# Fitting a minibinder to a CopG family regulator

The surface covered by this 79-residue minibinder is largely helical, with hydrophobic side chains bordered by charged ones. It belongs to a CopG family transcriptional regulator from the Terrabacteria group.

Target sequence: MNSKKRVFLTIYYALLTTHEQRRVNVDFPIWVIEALDKEAARIGVTRQSIIKVWIAERLEQHKPAA

Starting binder: GPSLAEVRAELYRLMVRAVAGMAIVLYAEDPGEAALRERAKRLAYSYLDRLERILRAYPHEDFSTARQVVRGGRIVLSD

Computed backbone of the complex, before any changes:
Amino acid sequence: MNSKKRVFLTIYYALLTTHEQRRVNVDFPIWVIEALDKEAARIGVTRQSIIKVWIAERLEQHKPAA
Amino acid sequence: GPSLAEVRAELYRLMVRAVAGMAIVLYAEDPGEAALRERAKRLAYSYLDRLERILRAYPHEDFSTARQVVRGGRIVLSD
Repeated sequence: MNSKKRVFLTIYYALLTTHEQRRVNVDFPIWVIEALDKEAARIGVTRQSIIKVWIAERLEQHKPAA
Repeated sequence: GPSLAEVRAELYRLMVRAVAGMAIVLYAEDPGEAALRERAKRLAYSYLDRLERILRAYPHEDFSTARQVVRGGRIVLSD
């Protein structure tokens, strides 16, 4: 399990650098920040990393994976 | 056919979905989540299969991150 989690984190962070990135500032309600922190801690990633992946997933959820 | 930019976008979408499924498989630890983990595992494998099909169509393109996701993802999802 620990080795599988290490492999996962390697590909997770590789995914986050696939596209050109640009810093933006966004304000969230505190309850959103707390929920994101809880999920990020559960996976072992940063809050920003999980924000990037979840937003990307939501933006693509209406397209077929084909 | 699709442009290279369109191919990259499709690879990214598939990678995101595969990674999301892997996270569920690895981190959904409660006993009541077994069905969720199995569904997530099946879906993640299907996304990896589709990634691999695209990658075979472009053997001369680097696409190193997508190739890494397929290889690593099959390790993550294996028993």

Every structure and outcome here is computed, and nothing is measured in a laboratory. Each variant makes substitutions in the template, meaning the best binder so far, beginning with the starting design.

## 1. Y12W/R17N/V19I/Y47W

In binder helix 1, Tyr12 touches target Leu15, His19 and Ala56, Arg17 hydrogen-bonds to the target backbone, and Val19 meets target Phe8, Tyr12 and Leu15. Tyr47 in helix 2 grazes target Ala65. What happens when all four change?

Prediction: The variant underperforms in silico and has no reliable pose. Shorter asparagine may miss arginine's hydrogen bonds, though any of the substitutions could contribute.

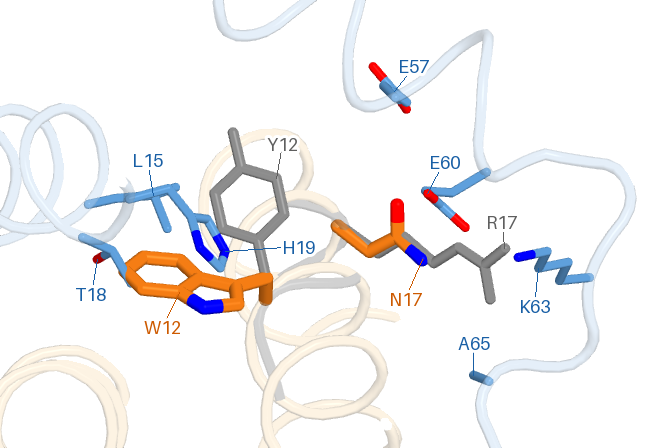
Y12W/R17N overlaid on the template's pose, with old side chains gray, new ones orange and target residues, including Leu15, His19 and Glu60, blue. Here and below, any dashes link polar atoms that lie close in one sampled model; only those that persist from model to model count as bonds in the text.

## 2. V16Y/V76I

Binder Val16 in helix 1 lies against target Leu15, Ala56 and Glu57, and Val76 in helix 3 against target Val7 and Phe8. How do larger side chains fare?

Prediction: This is a predicted loss, with the binder's placement uncertain. Tyrosine may be hard to accommodate as this template sits.

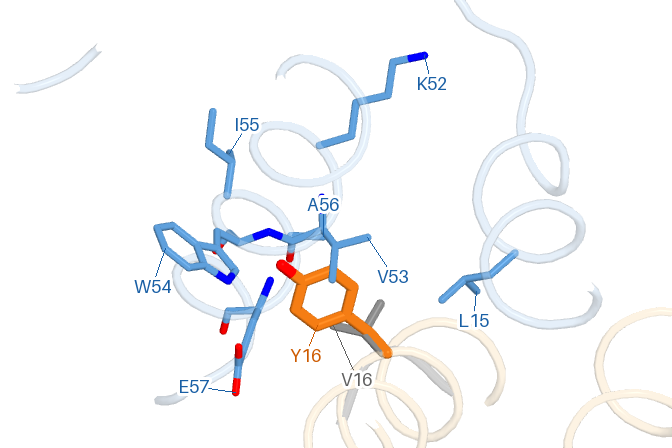
V16Y on the template's pose, near target Leu15, Ala56 and Glu57.

## 3. V16Y/V19M

Binder Val16 and Val19, a helical turn apart, both touch target Leu15. What if tyrosine is paired with a flexible methionine?

Prediction: Predicted affinity falls. No dependable pose emerges, so crowding around target Leu15 is only a possibility.

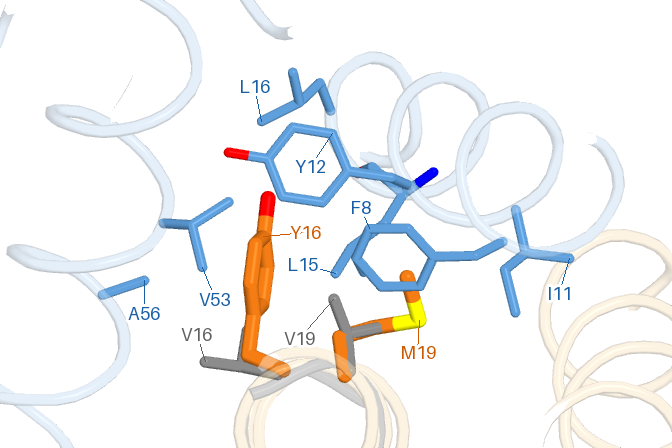
V16Y/V19M on the template's pose, beside target Phe8, Tyr12 and Leu15.

## 4. R50H/Q68Y/V76M/S78D

Binder Arg50 contacts target Ala65 and Ala66, Gln68 meets target Ile11, and Val76 meets target Val7 and Phe8. The backbone of loop residue Ser78 hydrogen-bonds to target Lys4. What does replacing them together do?

Prediction: A large predicted loss follows, leaving the pose unresolved. Added bulk on helix 3 might disturb its fit, but no substitution is tested alone.

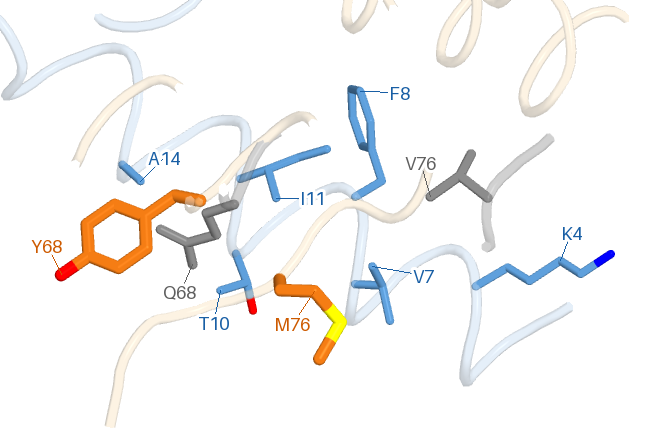
Q68Y/V76M on the template's pose, near target Val7, Phe8 and Ile11.

## 5. V16Y/Q68R

Binder Val16 rests on target Leu15, Ala56 and Glu57, and Gln68 in helix 3 on target Ile11. How does tyrosine fare alongside arginine?

Prediction: The pair underperforms in silico and cannot be placed with confidence. A charge beside hydrophobic target Ile11, the larger ring, or both may be responsible.

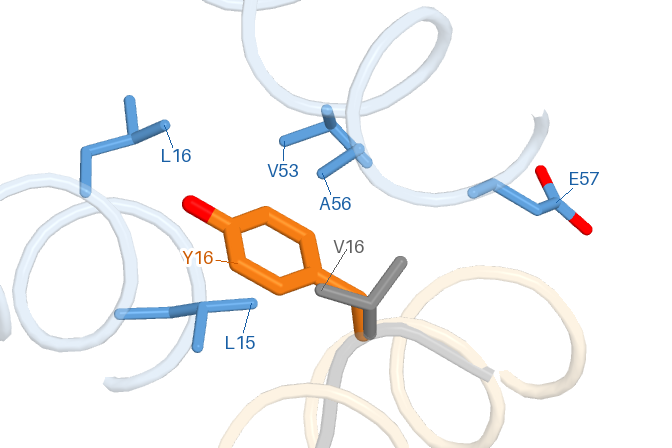
V16Y on the template's pose, beside target Leu15, Val53 and Glu57.

## 6. L26I/Y27R/A28I/Q68Y

Ending helix 1, binder Leu26 and Tyr27 touch target Lys5 and Phe8, and Tyr27 also hydrogen-bonds with target Arg42 and Ile43. Loop residue Ala28 brushes target Arg42, while Gln68 meets target Ile11. What follows from changing this set?

Prediction: Predicted affinity falls sharply, and no clear pose results. One possible cause is that isoleucine, branching nearer the backbone, fits target Phe8 less well than leucine.

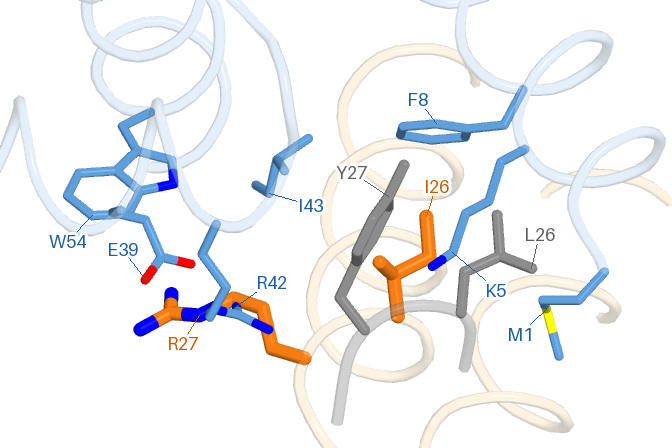
L26I/Y27R on the template's pose, near target Lys5, Phe8 and Arg42.

## 7. L26F/V69A

Binder Leu26 sits against target Lys5 and Phe8, while Val69 in helix 3 hardly reaches target Ile11. What if the first grows and the second shrinks?

Prediction: The variant underperforms heavily in silico, without a trustworthy pose. Phenylalanine may crowd target Phe8, or alanine may loosen the binder's own packing.

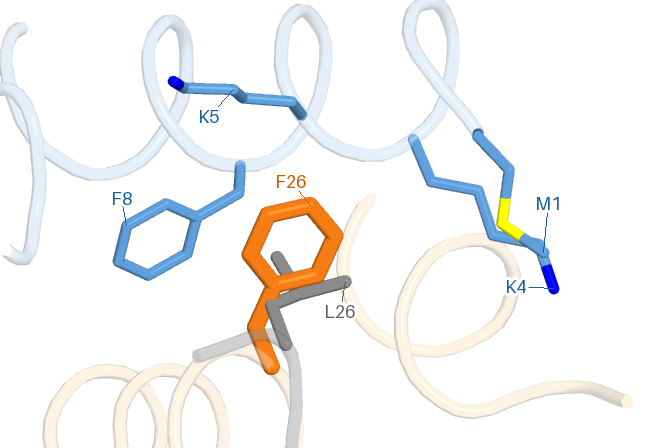
L26F beside target Lys4, Lys5 and Phe8.

## 8. E10T/Y27M

Binder Glu10 in helix 1 hydrogen-bonds to the backbone of target Ala66, and Tyr27 to that of target Ile43. How do threonine and methionine compare?

Prediction: They give a predicted loss and an uncertain pose. Methionine lacks tyrosine's hydroxyl, which may matter while the binder's other contacts offer no compensation.

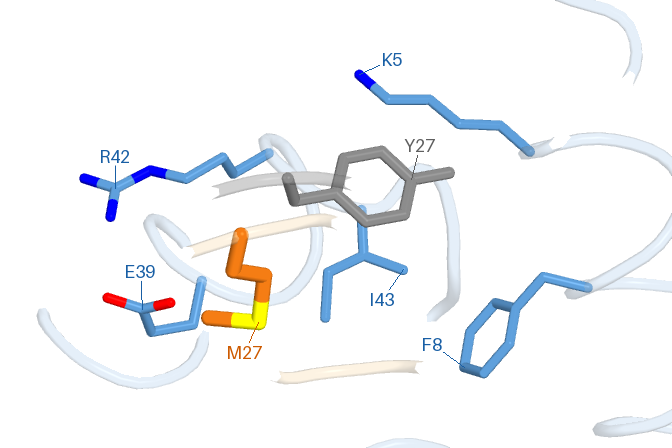
Y27M near target Phe8, Arg42 and Ile43.

## 9. E10I/R50M

Binder Glu10 and Arg50 both touch target Ala65 and Ala66 and hydrogen-bond to the backbone there. What if both become hydrophobic?

Prediction: Predicted affinity is essentially unchanged, and the template stays. Neither new residue keeps a stable target contact, suggesting that their bonds to this tail contribute little.

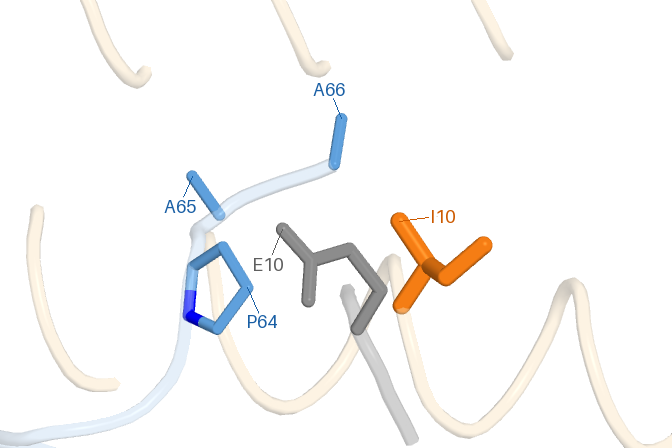
E10I beside target Pro64, Ala65 and Ala66.

## 10. Y12L/R17K/E29W/V69D

Binder Tyr12 touches target Leu15, His19 and Ala56, and Arg17 bonds to the backbone of target Glu60 and Lys63. Loop residue Glu29 has no lasting target contact, and Val69 skims target Ile11. What is the combined effect?

Prediction: The predicted loss is large, with no settled pose. Aspartate suits helices poorly and puts a charge in place of hydrophobic Val69, which could be part of the cause.

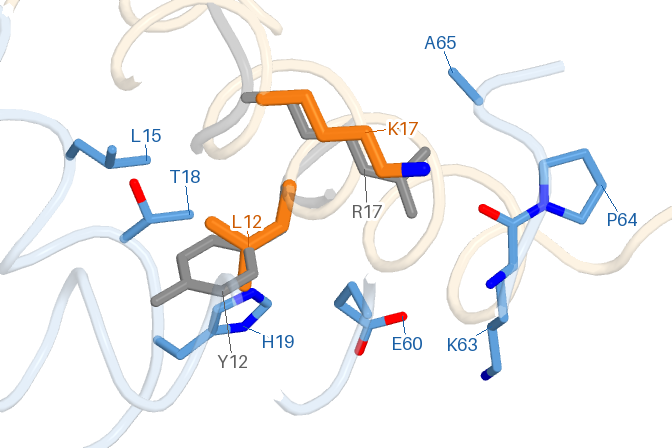
Y12L/R17K on the template's pose, near target Leu15, His19 and Glu60.

## 11. R13H/M15K/Q68N/I75L

Binder Arg13 forms a salt bridge with target Glu60 but sits near like-charged target Lys63. Binder Met15 and Gln68 cover target Leu15 and Ile11 respectively, and Ile75 grazes target Lys4 and Val7. How does changing helices 1 and 3 this way turn out?

Prediction: Predicted affinity falls, and the new contacts are unclear. Charged lysine may suit target Leu15 less well than methionine does.

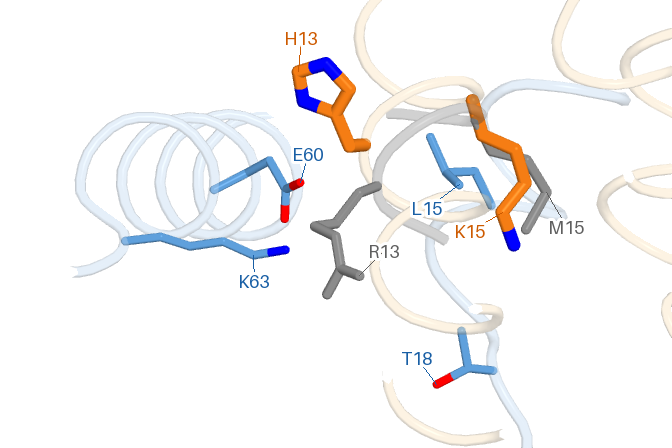
R13H/M15K beside target Leu15, Glu60 and Lys63.

## 12. V16Y/A23G/Y27D/V76I

Binder Val16 touches target Leu15, Ala56 and Glu57. Binder Ala23, Tyr27 and Val76 all meet target Phe8, with Tyr27 also holding target Arg42 and Ile43. What if two positions grow while two shrink?

Prediction: A large predicted gain makes this the template, and the pose shifts. Binder Tyr16 lies on target Leu15 and Leu16 and hydrogen-bonds to target His19. Ile76 covers target Val7 and Phe8, its backbone bonding to target Lys4, and binder Thr65 now reaches target Leu15 and Thr18. Gly23 makes only glancing contact, Asp27 has no steady partner, and Arg13 loses its packing against target Glu60.

Since V16Y/V76I alone underperforms in variant 2, adding A23G/Y27D makes the difference. The smaller residues may free the binder to settle where tyrosine fits.

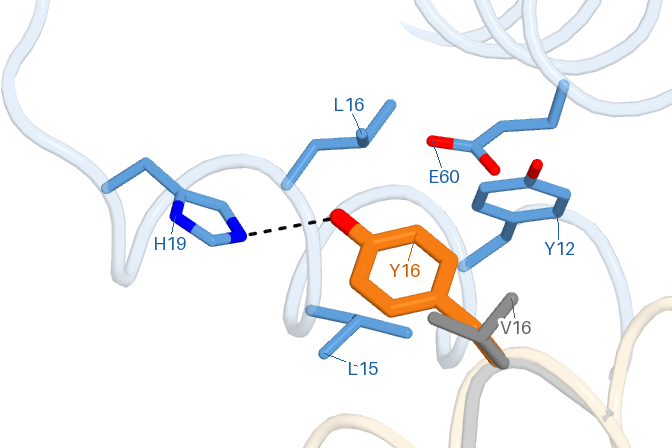
V16Y with the old binder laid onto the new pose, near target Leu15, Leu16 and His19.

## 13. L26F/I76Y

Binder Leu26 now touches target Lys4 and Phe8, and Ile76 touches target Val7 and Phe8. How do aromatic rings fare here?

Prediction: The variant underperforms badly in silico and lacks a convincing pose. The space around target Phe8 may be too tight for one or both rings.

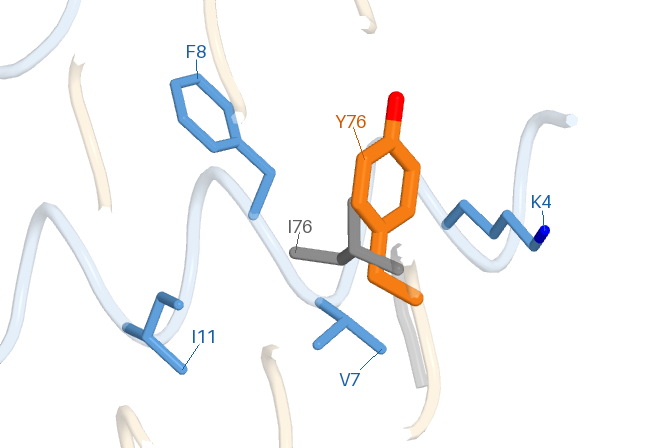
I76Y on the template's pose, beside target Val7, Phe8 and Ile11.

## 14. G72E/I75W

On helix 3, binder Gly72 only brushes target Val7 and Ile11, as Ile75 does target Lys4 and Val7. What do larger residues do?

Prediction: Predicted affinity rises, and both substitutions enter the template. Glu72 rests on target Val7 and Ile11, presumably through its methylene groups. Trp75 spreads over target Ser3, Lys4 and Val7, with a backbone hydrogen bond to that lysine. Binder Tyr16 also gains target Tyr12. Filling loosely covered surface probably helps, though the two contributions cannot be separated.

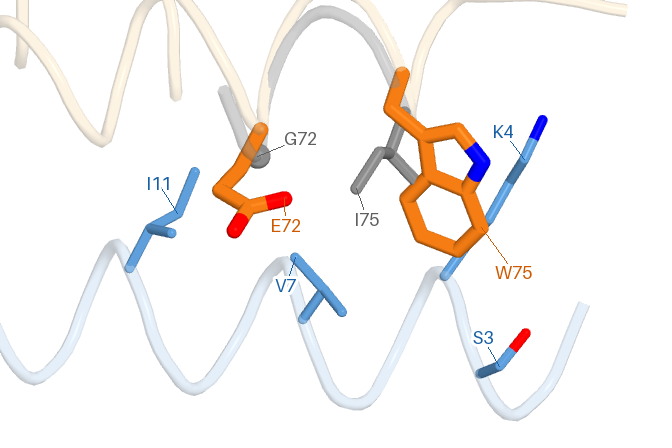
G72E/I75W near target Ser3, Lys4, Val7 and Ile11.

## 15. V19M/Y58H

Binder Val19 now touches target Tyr12, while loop residue Tyr58 has no persistent target contact. What comes of methionine and histidine?

Prediction: The variant outperforms the template in silico and replaces it. Met19 reaches target Phe8, Ile11 and Tyr12, while His58 stays unengaged. Binder Tyr16 gains target Glu60 and Arg17 gains target Ala65, although Met22 loses target Ile11 and Ile76 its backbone bond. Methionine's wider reach is a plausible but unisolated cause. V19M also appears in the loss of variant 3, so context may matter.

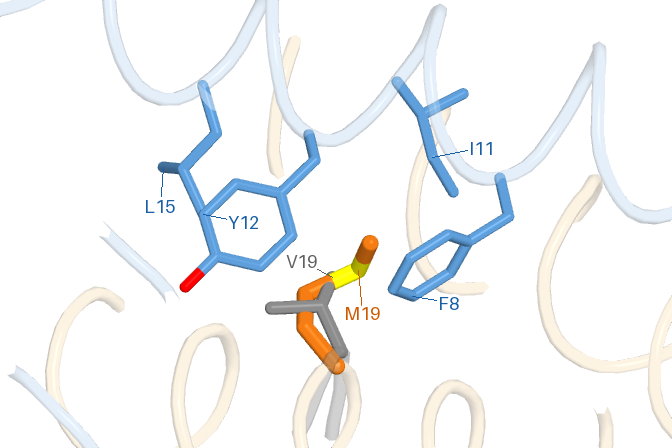
V19M among target Phe8, Ile11, Tyr12 and Leu15.

## 16. M19F/E72D

Binder Met19 contacts target Phe8, Ile11 and Tyr12, and Glu72 contacts target Val7 and Ile11. What about a ring and a shorter acid?

Prediction: Predicted affinity falls steeply, with no reliable placement. Rigid phenylalanine may not fit where methionine bends, or aspartate may bring its charge too near hydrophobic surface.

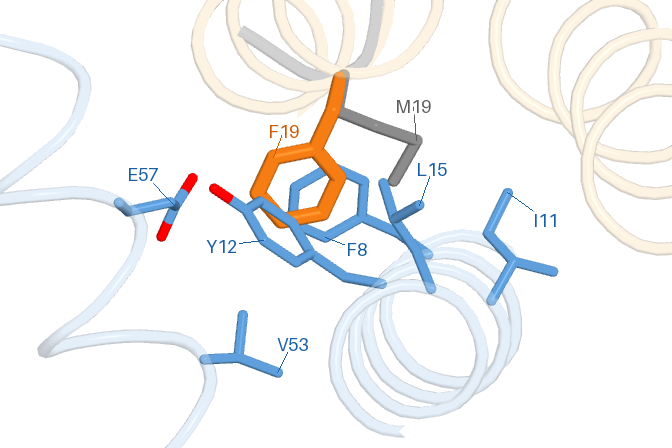
M19F on the template's pose, near target Phe8, Ile11 and Tyr12.

## What does this target want from a binder?

The best design is variant 15, which carries V16Y/V19M/A23G/Y27D/Y58H/G72E/I75W/V76I. It has a confidently modelled interface and shows a large predicted gain over the start.

Final binder: GPSLAEVRAELYRLMYRAMAGMGIVLDAEDPGEAALRERAKRLAYSYLDRLERILRAHPHEDFSTARQVVREGRWILSD

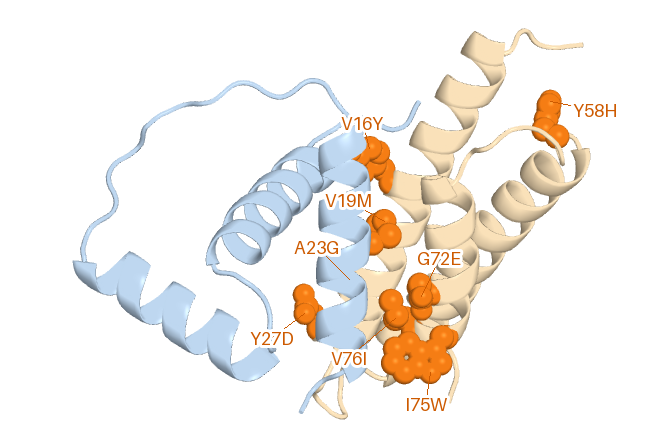
The final complex, with the target pale blue, the binder pale orange and side chains that differ from the start as orange spheres.

The predictions favor covering the target's hydrophobic stripe of Val7, Phe8, Ile11, Tyr12, Leu15 and Leu16 with two helices. On binder helix 1, they favor flexible nonpolar side chains at Met15, Met19, Met22 and Leu26. Binder Tyr12 and Tyr16 combine ring packing with hydrogen bonds to target Thr18 and His19 respectively. Tyr16 is favored only in designs that also carry Gly23 and Asp27, and that aspartate forms a salt bridge with target Lys5 in the final model.

On binder helix 3, they favor Thr65 and Gln68 against the stripe, a long side chain at Glu72, a broad ring at Trp75 and an aliphatic residue at Ile76. The bonds from binder Glu10 and Arg50 to the target's tail appear dispensable.

The predictions disfavor variants with aromatic rings at binder positions 19, 26 or 76, all facing target Phe8, and those replacing binder Tyr12, Leu26, Gln68 or Val69. Each of these cautions is an inference from combined substitutions.